Biochemist: The target is an HTH marR-type domain-containing protein from Beutenbergiaceae: MTDSAAADVTAVDPRVPGLVQHDAAAVALVEEQVSVLFQRAKLLWRRAAESVHPDLQPVGYRMLNYLVRRGPTNAGVLADFLDTDRSVVSRQAKVLGGLELITVEPDPADGRGRLLRATEPACVLVERTRASMTQTLFGGSVRSTPTR

The starting nanobody, numbered sequentially along the chain, is: QVQLVESGGGLVQAGDSLRLSCAASGRTSSRYAMGWFRQALGKEREFVAVIGWFGVTIYYTDSVKGRFTISRDNAKNTVYLQMNSLKPEDTAVYYCARRKRGGGSLGIDASDYAYWGQGTQVTVSS

Here is the predicted structure of the unmutated complex.
Amino acid sequence: MTDSAAADVTAVDPRVPGLVQHDAAAVALVEEQVSVLFQRAKLLWRRAAESVHPDLQPVGYRMLNYLVRRGPTNAGVLADFLDTDRSVVSRQAKVLGGLELITVEPDPADGRGRLLRATEPACVLVERTRASMTQTLFGGSVRSTPTR
Amino acid sequence: QVQLVESGGGLVQAGDSLRLSCAASGRTSSRYAMGWFRQALGKEREFVAVIGWFGVTIYYTDSVKGRFTISRDNAKNTVYLQMNSLKPEDTAVYYCARRKRGGGSLGIDASDYAYWGQGTQVTVSS
């Protein structure tokens, strides 16, 4: 690893304040926009969970949405995707199972694992909830996406 | 809070039918599994039937299969137990119950249930 040439990463040299100031401003702007997106996402998930069921937590809705969109999934894989503990996934899977929103079965590819699957009622419910929230969040305006 | 009120019990002859009703109050009662339990004199409370939120998944204890039918009407927040071909062994206080949140199944144990009605007596004479 080259120390000085790669050290533009540590561009806090006061002798080049314009460059340091420019980079810091750009990083701060990106961080601010990411923070706004996370805040909106957290509100979305909380509202989605509440509209599905008052006992459902935001992480439970995220699990359900993932299973509806991606199909049956190993509980460990789901925990990794959501960046949360396996114990959280296990507890929320019990809530979802008791509501008939998922089924839990042994994972044939992982002898100690559990395969979680969304039920048909869950698929209908999630699609309704997602459509309602997309309308609320984006105000009904959809921009064209460039090809590719 | 959830309140559950059973009705429809009574004294009948063996072979008769009864229909029990369980009226639930509270907004979330229509979104939980609901169960029927019974307790005969001197015995522990035992599972009879359970119906899921969507009314799709239903379980019965073996001794009532084919004779009892559980159903629900979520618009009325009411769960029913149709009891046909009643036997003296069905004599008990019948309880309606609402499932605890967080269960991994519909629940066949009394400990799986959070709210209970006061019960309705069913007596089947020979």

Structural biologist: All structures and effects on binding here are computed, resting on a prediction model's judgment of the interface rather than on measurement.

Biochemist: What happens with Y32R, in the binder's CDR1?

Structural biologist: It is predicted to bind worse. The tyrosine packs against H53, in a target loop, and with arginine the complex has no reliable placement. A flexible, charged chain is probably a poor substitute for a flat ring beside a histidine.

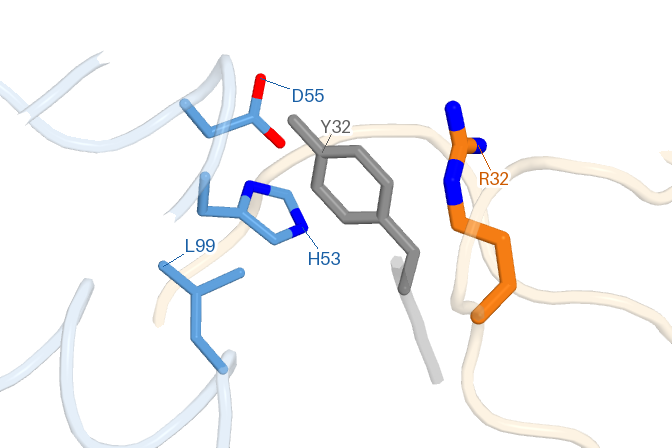
Y32R near target H53, D55 and L99, with the old side chain gray, the new one orange and the target's residues blue. Here and below, any dashes link polar atoms that lie close in one sampled model; the text follows the consensus of the predictions, so the two can differ.

Biochemist: And Y32I at the same position?

Structural biologist: This also underperforms the starting design in silico. Isoleucine is hydrophobic, yet no dependable arrangement replaces the tyrosine's packing on target H53. Taken with arginine, that suggests the position needs the ring's shape or its hydroxyl, so Y32 stays.

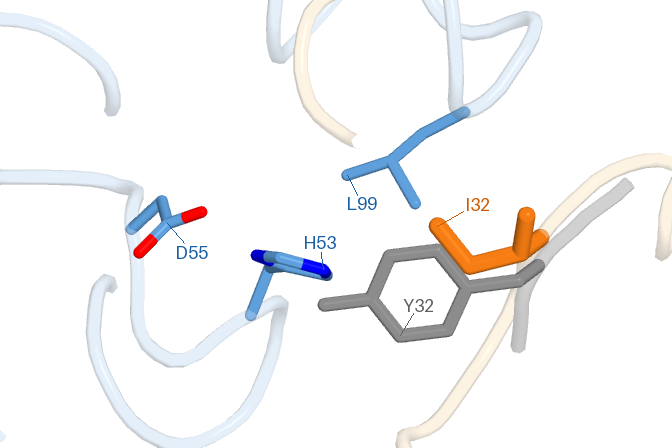
Y32I with target H53, D55 and L99.

Biochemist: What does S105G do in CDR3?

Structural biologist: It is predicted to bind better and becomes the best design so far. The serine only grazes target G98, and the glycine lightly brushes K94 and G98 on that helix. Elsewhere, binder R101, which forms a salt bridge with target D55 from the start, gains a hydrogen bond to the backbone of target P54. The benefit may be indirect, with glycine's backbone freedom letting CDR3 settle against the target.

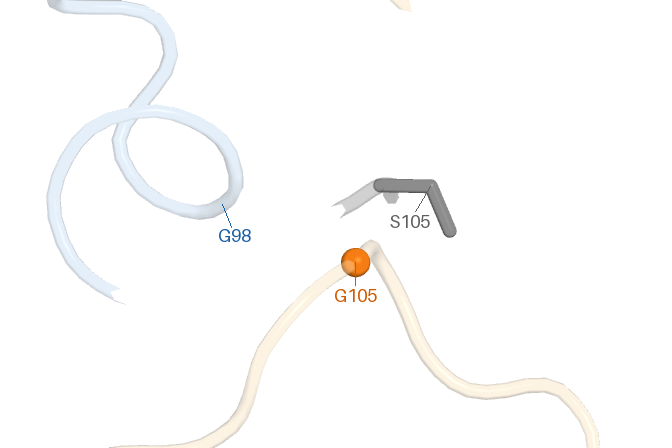
S105G beside target G98.

Biochemist: How does F54E, in CDR2, compare with that design?

Structural biologist: It is predicted to bind far worse. The phenylalanine packs on target E100, L101 and P121, while its backbone hydrogen-bonds to E100. With glutamate, the model cannot place the binder with confidence. The change removes a nonpolar ring from a largely nonpolar patch and brings a negative charge near target E100, and both probably hurt.

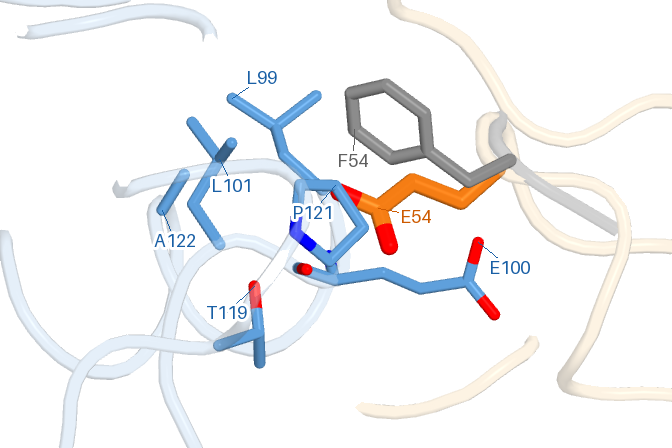
F54E laid onto the earlier design's pose, with target L99, E100, L101, T119, P121 and A122.

Biochemist: What about its neighbor in the binder, with G55R?

Structural biologist: That change is predicted to be damaging. The glycine's backbone hydrogen-bonds to target E100, and with arginine the docking becomes uncertain. A positive charge near a glutamate looks attractive on paper, but this turn may need a backbone shape that glycine adopts easily, or may lack room for a side chain.

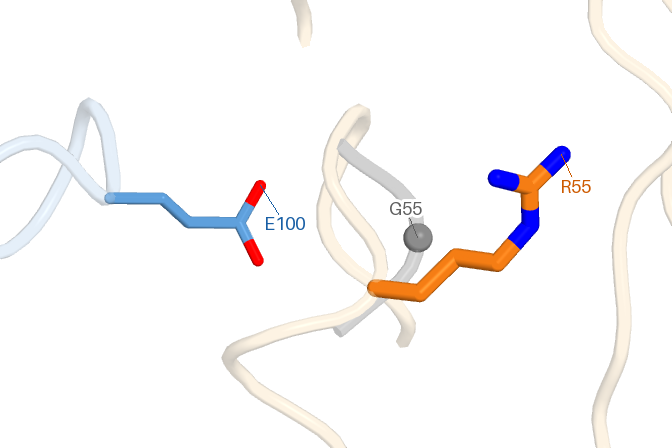
G55R next to target E100.

Biochemist: What comes of V56N, also in CDR2?

Structural biologist: It underperforms by a wide margin in silico. Valine packs against target E100 and hydrogen-bonds to it through the backbone, whereas the asparagine variant has no trustworthy binding mode. Asparagine could supply the same backbone bond, so the likelier problem is exchanging nonpolar packing for a polar amide.

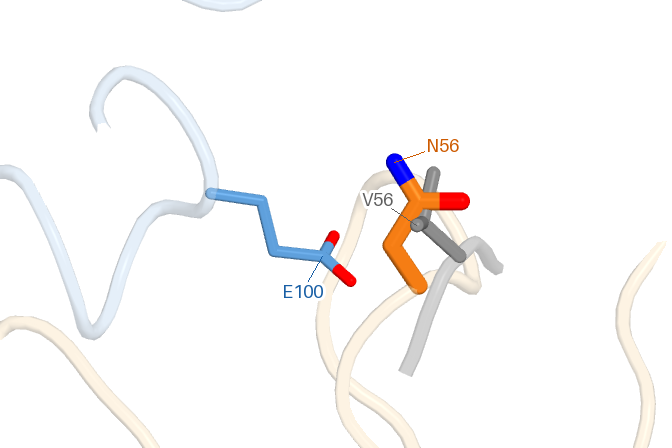
V56N next to target E100.

Biochemist: Back at binder position 54, how does F54W fare?

Structural biologist: Predicted binding is much worse. Tryptophan is still aromatic, but the phenylalanine's fit against target E100, L101 and P121 gives way to an unresolved interface. I infer that aromatic character alone is insufficient, and that the larger double ring does not suit the space.

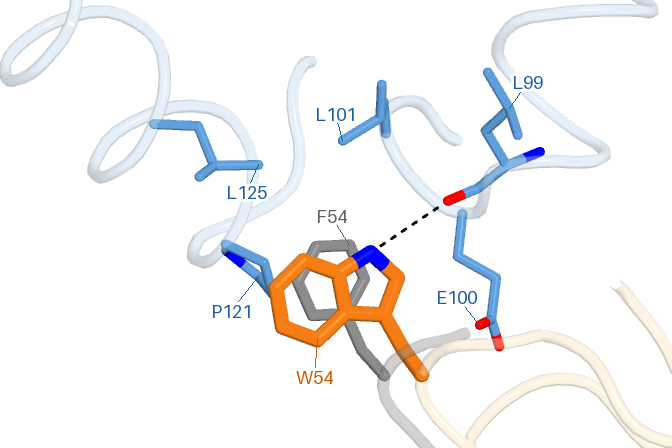
F54W among target L99, E100, L101, P121 and L125.

Biochemist: The next step is G102F, in CDR3. What is the result?

Structural biologist: It outperforms the S105G design in silico, and the best design so far now carries S105G + G102F. The glycine offers only a backbone hydrogen bond to target D55. Phenylalanine keeps that bond and also packs against D55. The ring probably helps by covering more target surface while leaving the existing polar contact intact.

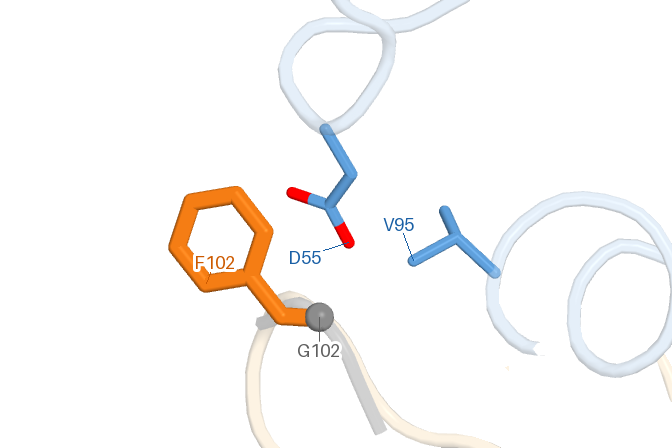
G102F with target D55 and V95.

Biochemist: What does D109E do, further along CDR3?

Structural biologist: It is predicted to be severely damaging. The aspartate has no persistent contact with the target, yet lengthening it by one methylene leaves the complex without a credible geometry. The contacts do not explain this. The aspartate might help hold CDR3 in shape, but that is conjecture.

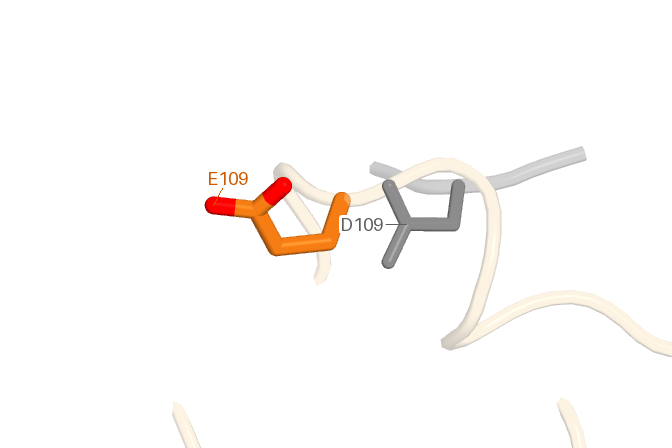
D109E, with no target residue close enough to be drawn.

Biochemist: And L106F, in the same loop?

Structural biologist: This variant is predicted to bind far worse than the best design so far. The leucine makes no steady contact with the target, and with phenylalanine the binder's position is in doubt. Again, no lost contact accounts for the result, though a bulkier ring could disturb how CDR3 folds against the nanobody itself.

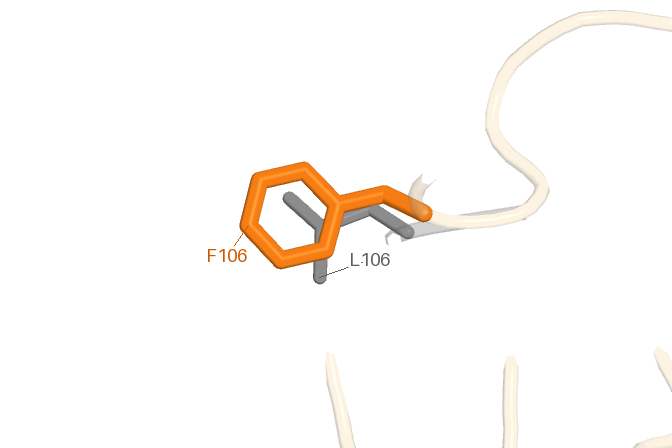
L106F laid onto the earlier design's pose, with no target residue near enough to show.

Biochemist: How does W53H, in the binder's CDR2, turn out?

Structural biologist: It underperforms badly in silico. The tryptophan packs on target H53, L99, L101 and L125, and its backbone hydrogen-bonds to target E100. With histidine, no convincing complex emerges. A smaller, more polar ring probably cannot cover that cluster of leucines as the indole does.

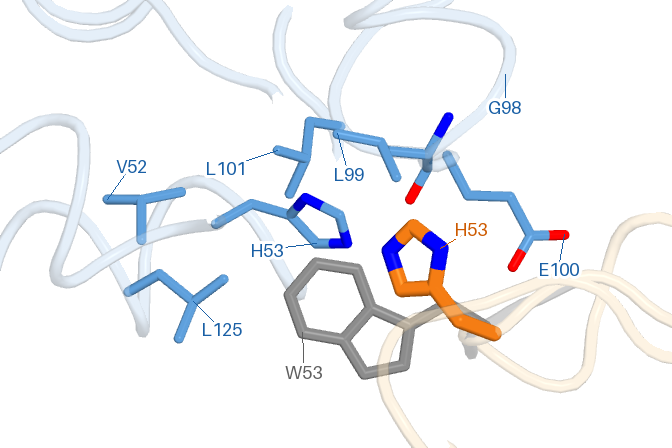
W53H laid onto the earlier design's pose, with target V52, H53, G98, L99, E100, L101 and L125.

Biochemist: What is the effect of T57I, also in CDR2?

Structural biologist: The change is predicted to be highly damaging. Threonine hydrogen-bonds to target E100 through both its backbone and its side chain, while the isoleucine variant cannot be docked reliably. Isoleucine keeps the branched shape but has no hydroxyl, which suggests that the side-chain bond matters, although the added bulk may also contribute.

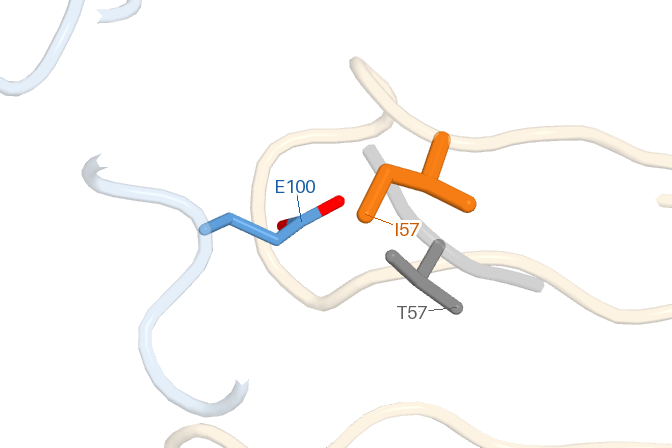
T57I beside target E100.

Biochemist: And G52D, near the start of that loop?

Structural biologist: It is predicted to bind much worse. The glycine makes only glancing contact with target E100, and with aspartate the model finds no dependable arrangement. A new side chain could crowd the spot where CDR2 meets E100, and its negative charge would be expected to repel the glutamate.

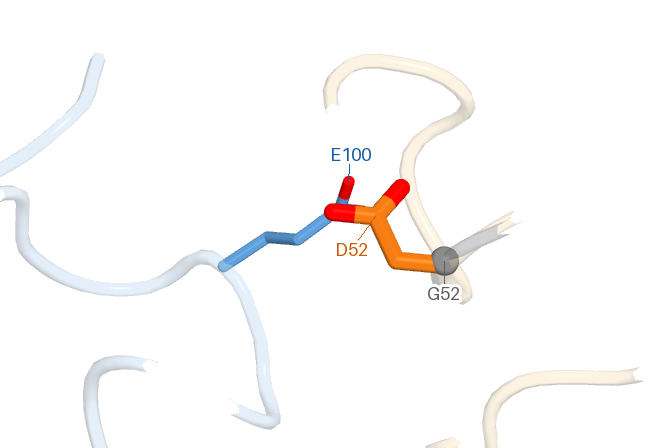
G52D laid onto the earlier design's pose, near target E100.

Biochemist: Returning to the binder's tryptophan, what does W53A give?

Structural biologist: It heavily underperforms the best design so far in silico. A methyl group replaces the indole that rests on target H53, L99, L101 and L125, and the interface is no longer well defined. Histidine and alanine both shrink the nonpolar surface, so the tryptophan looks like a hydrophobic anchor.

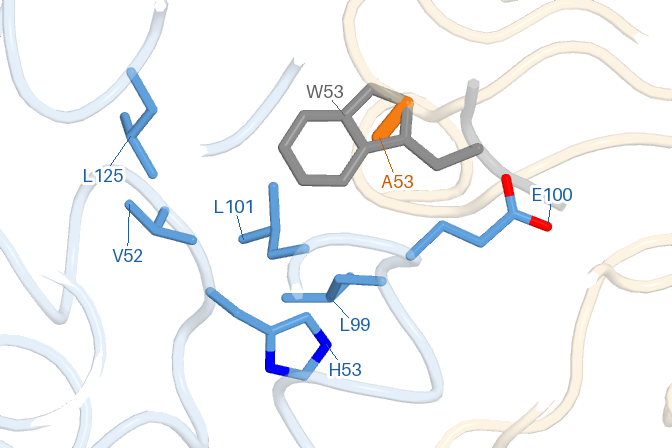
W53A among target V52, H53, L99, E100, L101 and L125.

Biochemist: What about F54Y in the binder?

Structural biologist: It is predicted to bind far worse. Only a hydroxyl is added to the ring that packs on target E100, L101 and P121, yet the binding mode becomes uncertain. Glutamate, tryptophan and tyrosine all bring polar atoms, and the latter two add size, so this patch seems to favor a wholly nonpolar ring of phenylalanine's dimensions.

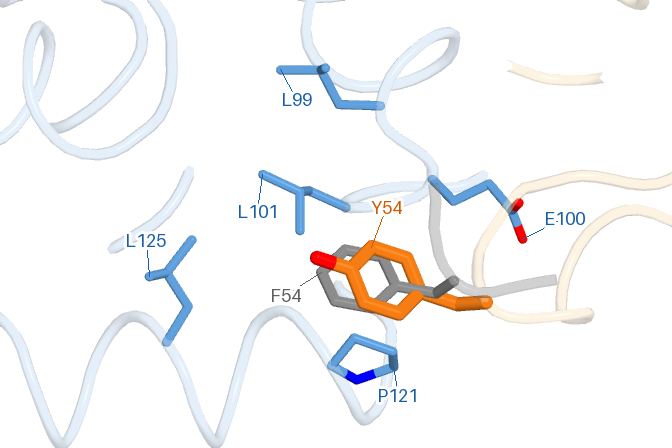
F54Y among target L99, E100, L101, P121 and L125.

Biochemist: How does V56L do in CDR2?

Structural biologist: It is predicted to be advantageous and is carried forward. Leucine keeps the valine's backbone hydrogen bond and packing with target E100, and also reaches target T119 and P121. Together with the asparagine result, this suggests that the position rewards a nonpolar side chain, and that the extra length picks up surface that valine misses.

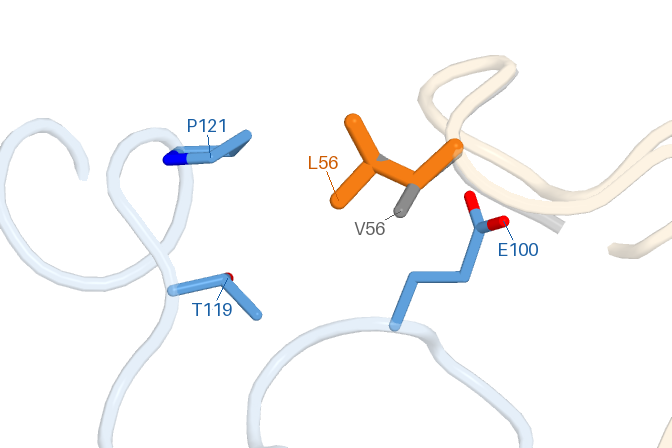
V56L with target E100, T119 and P121.

Biochemist: Which design is best overall?

Structural biologist: The one carrying V56L + G102F + S105G. It is predicted to bind far better than the starting nanobody, with a confidently modelled interface. In it, binder Y32 also packs on and hydrogen-bonds to target D55, though I cannot assign that to any one change. Its sequence is: QVQLVESGGGLVQAGDSLRLSCAASGRTSSRYAMGWFRQALGKEREFVAVIGWFGLTIYYTDSVKGRFTISRDNAKNTVYLQMNSLKPEDTAVYYCARRKRFGGGLGIDASDYAYWGQGTQVTVSS

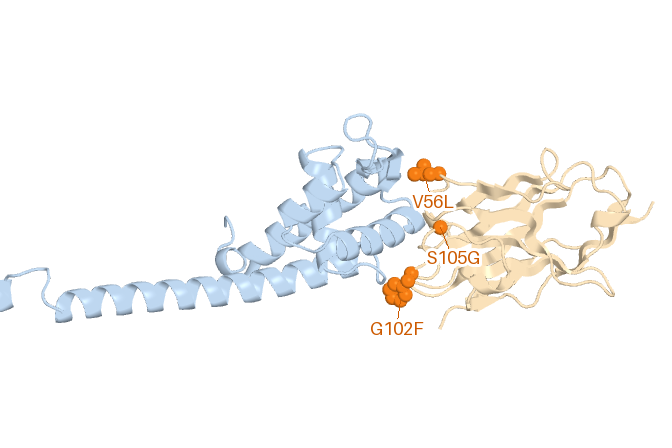
The whole final complex, with the target pale blue, the binder pale orange and the side chains that differ from the start as orange spheres.

Biochemist: So what does this target want from a binder?

Structural biologist: The predictions favor a CDR2 that wraps around target E100, with backbone hydrogen bonds from binder positions 53 to 57 and a hydroxyl from T57. Beside it, the target's nonpolar surface of L99, L101, P121 and L125 is best covered by binder W53 and F54, with leucine at binder position 56 extending the packing to target T119 and P121.

The other main site is the target stretch from S51 to D55. Binder R31 hydrogen-bonds to the backbone of target S51 and V52, although no step tests it, and the ring of binder Y32 lies against target H53. Target D55 takes a salt bridge from binder R101, also untested, and packing from binder F102. Glycine is favored over serine at binder position 105, perhaps for flexibility.

The predictions argue against shrinking binder W53, making F54 larger or more polar, replacing the ring of Y32 or the hydroxyl of T57, and putting a polar amide at position 56. They also disfavor charged side chains in place of binder G52 and G55, and even modest enlargement of L106 and D109, which make no steady contact with the target. Added nonpolar bulk is favored where it extends the packing and preserves an existing backbone hydrogen bond, as at binder positions 56 and 102.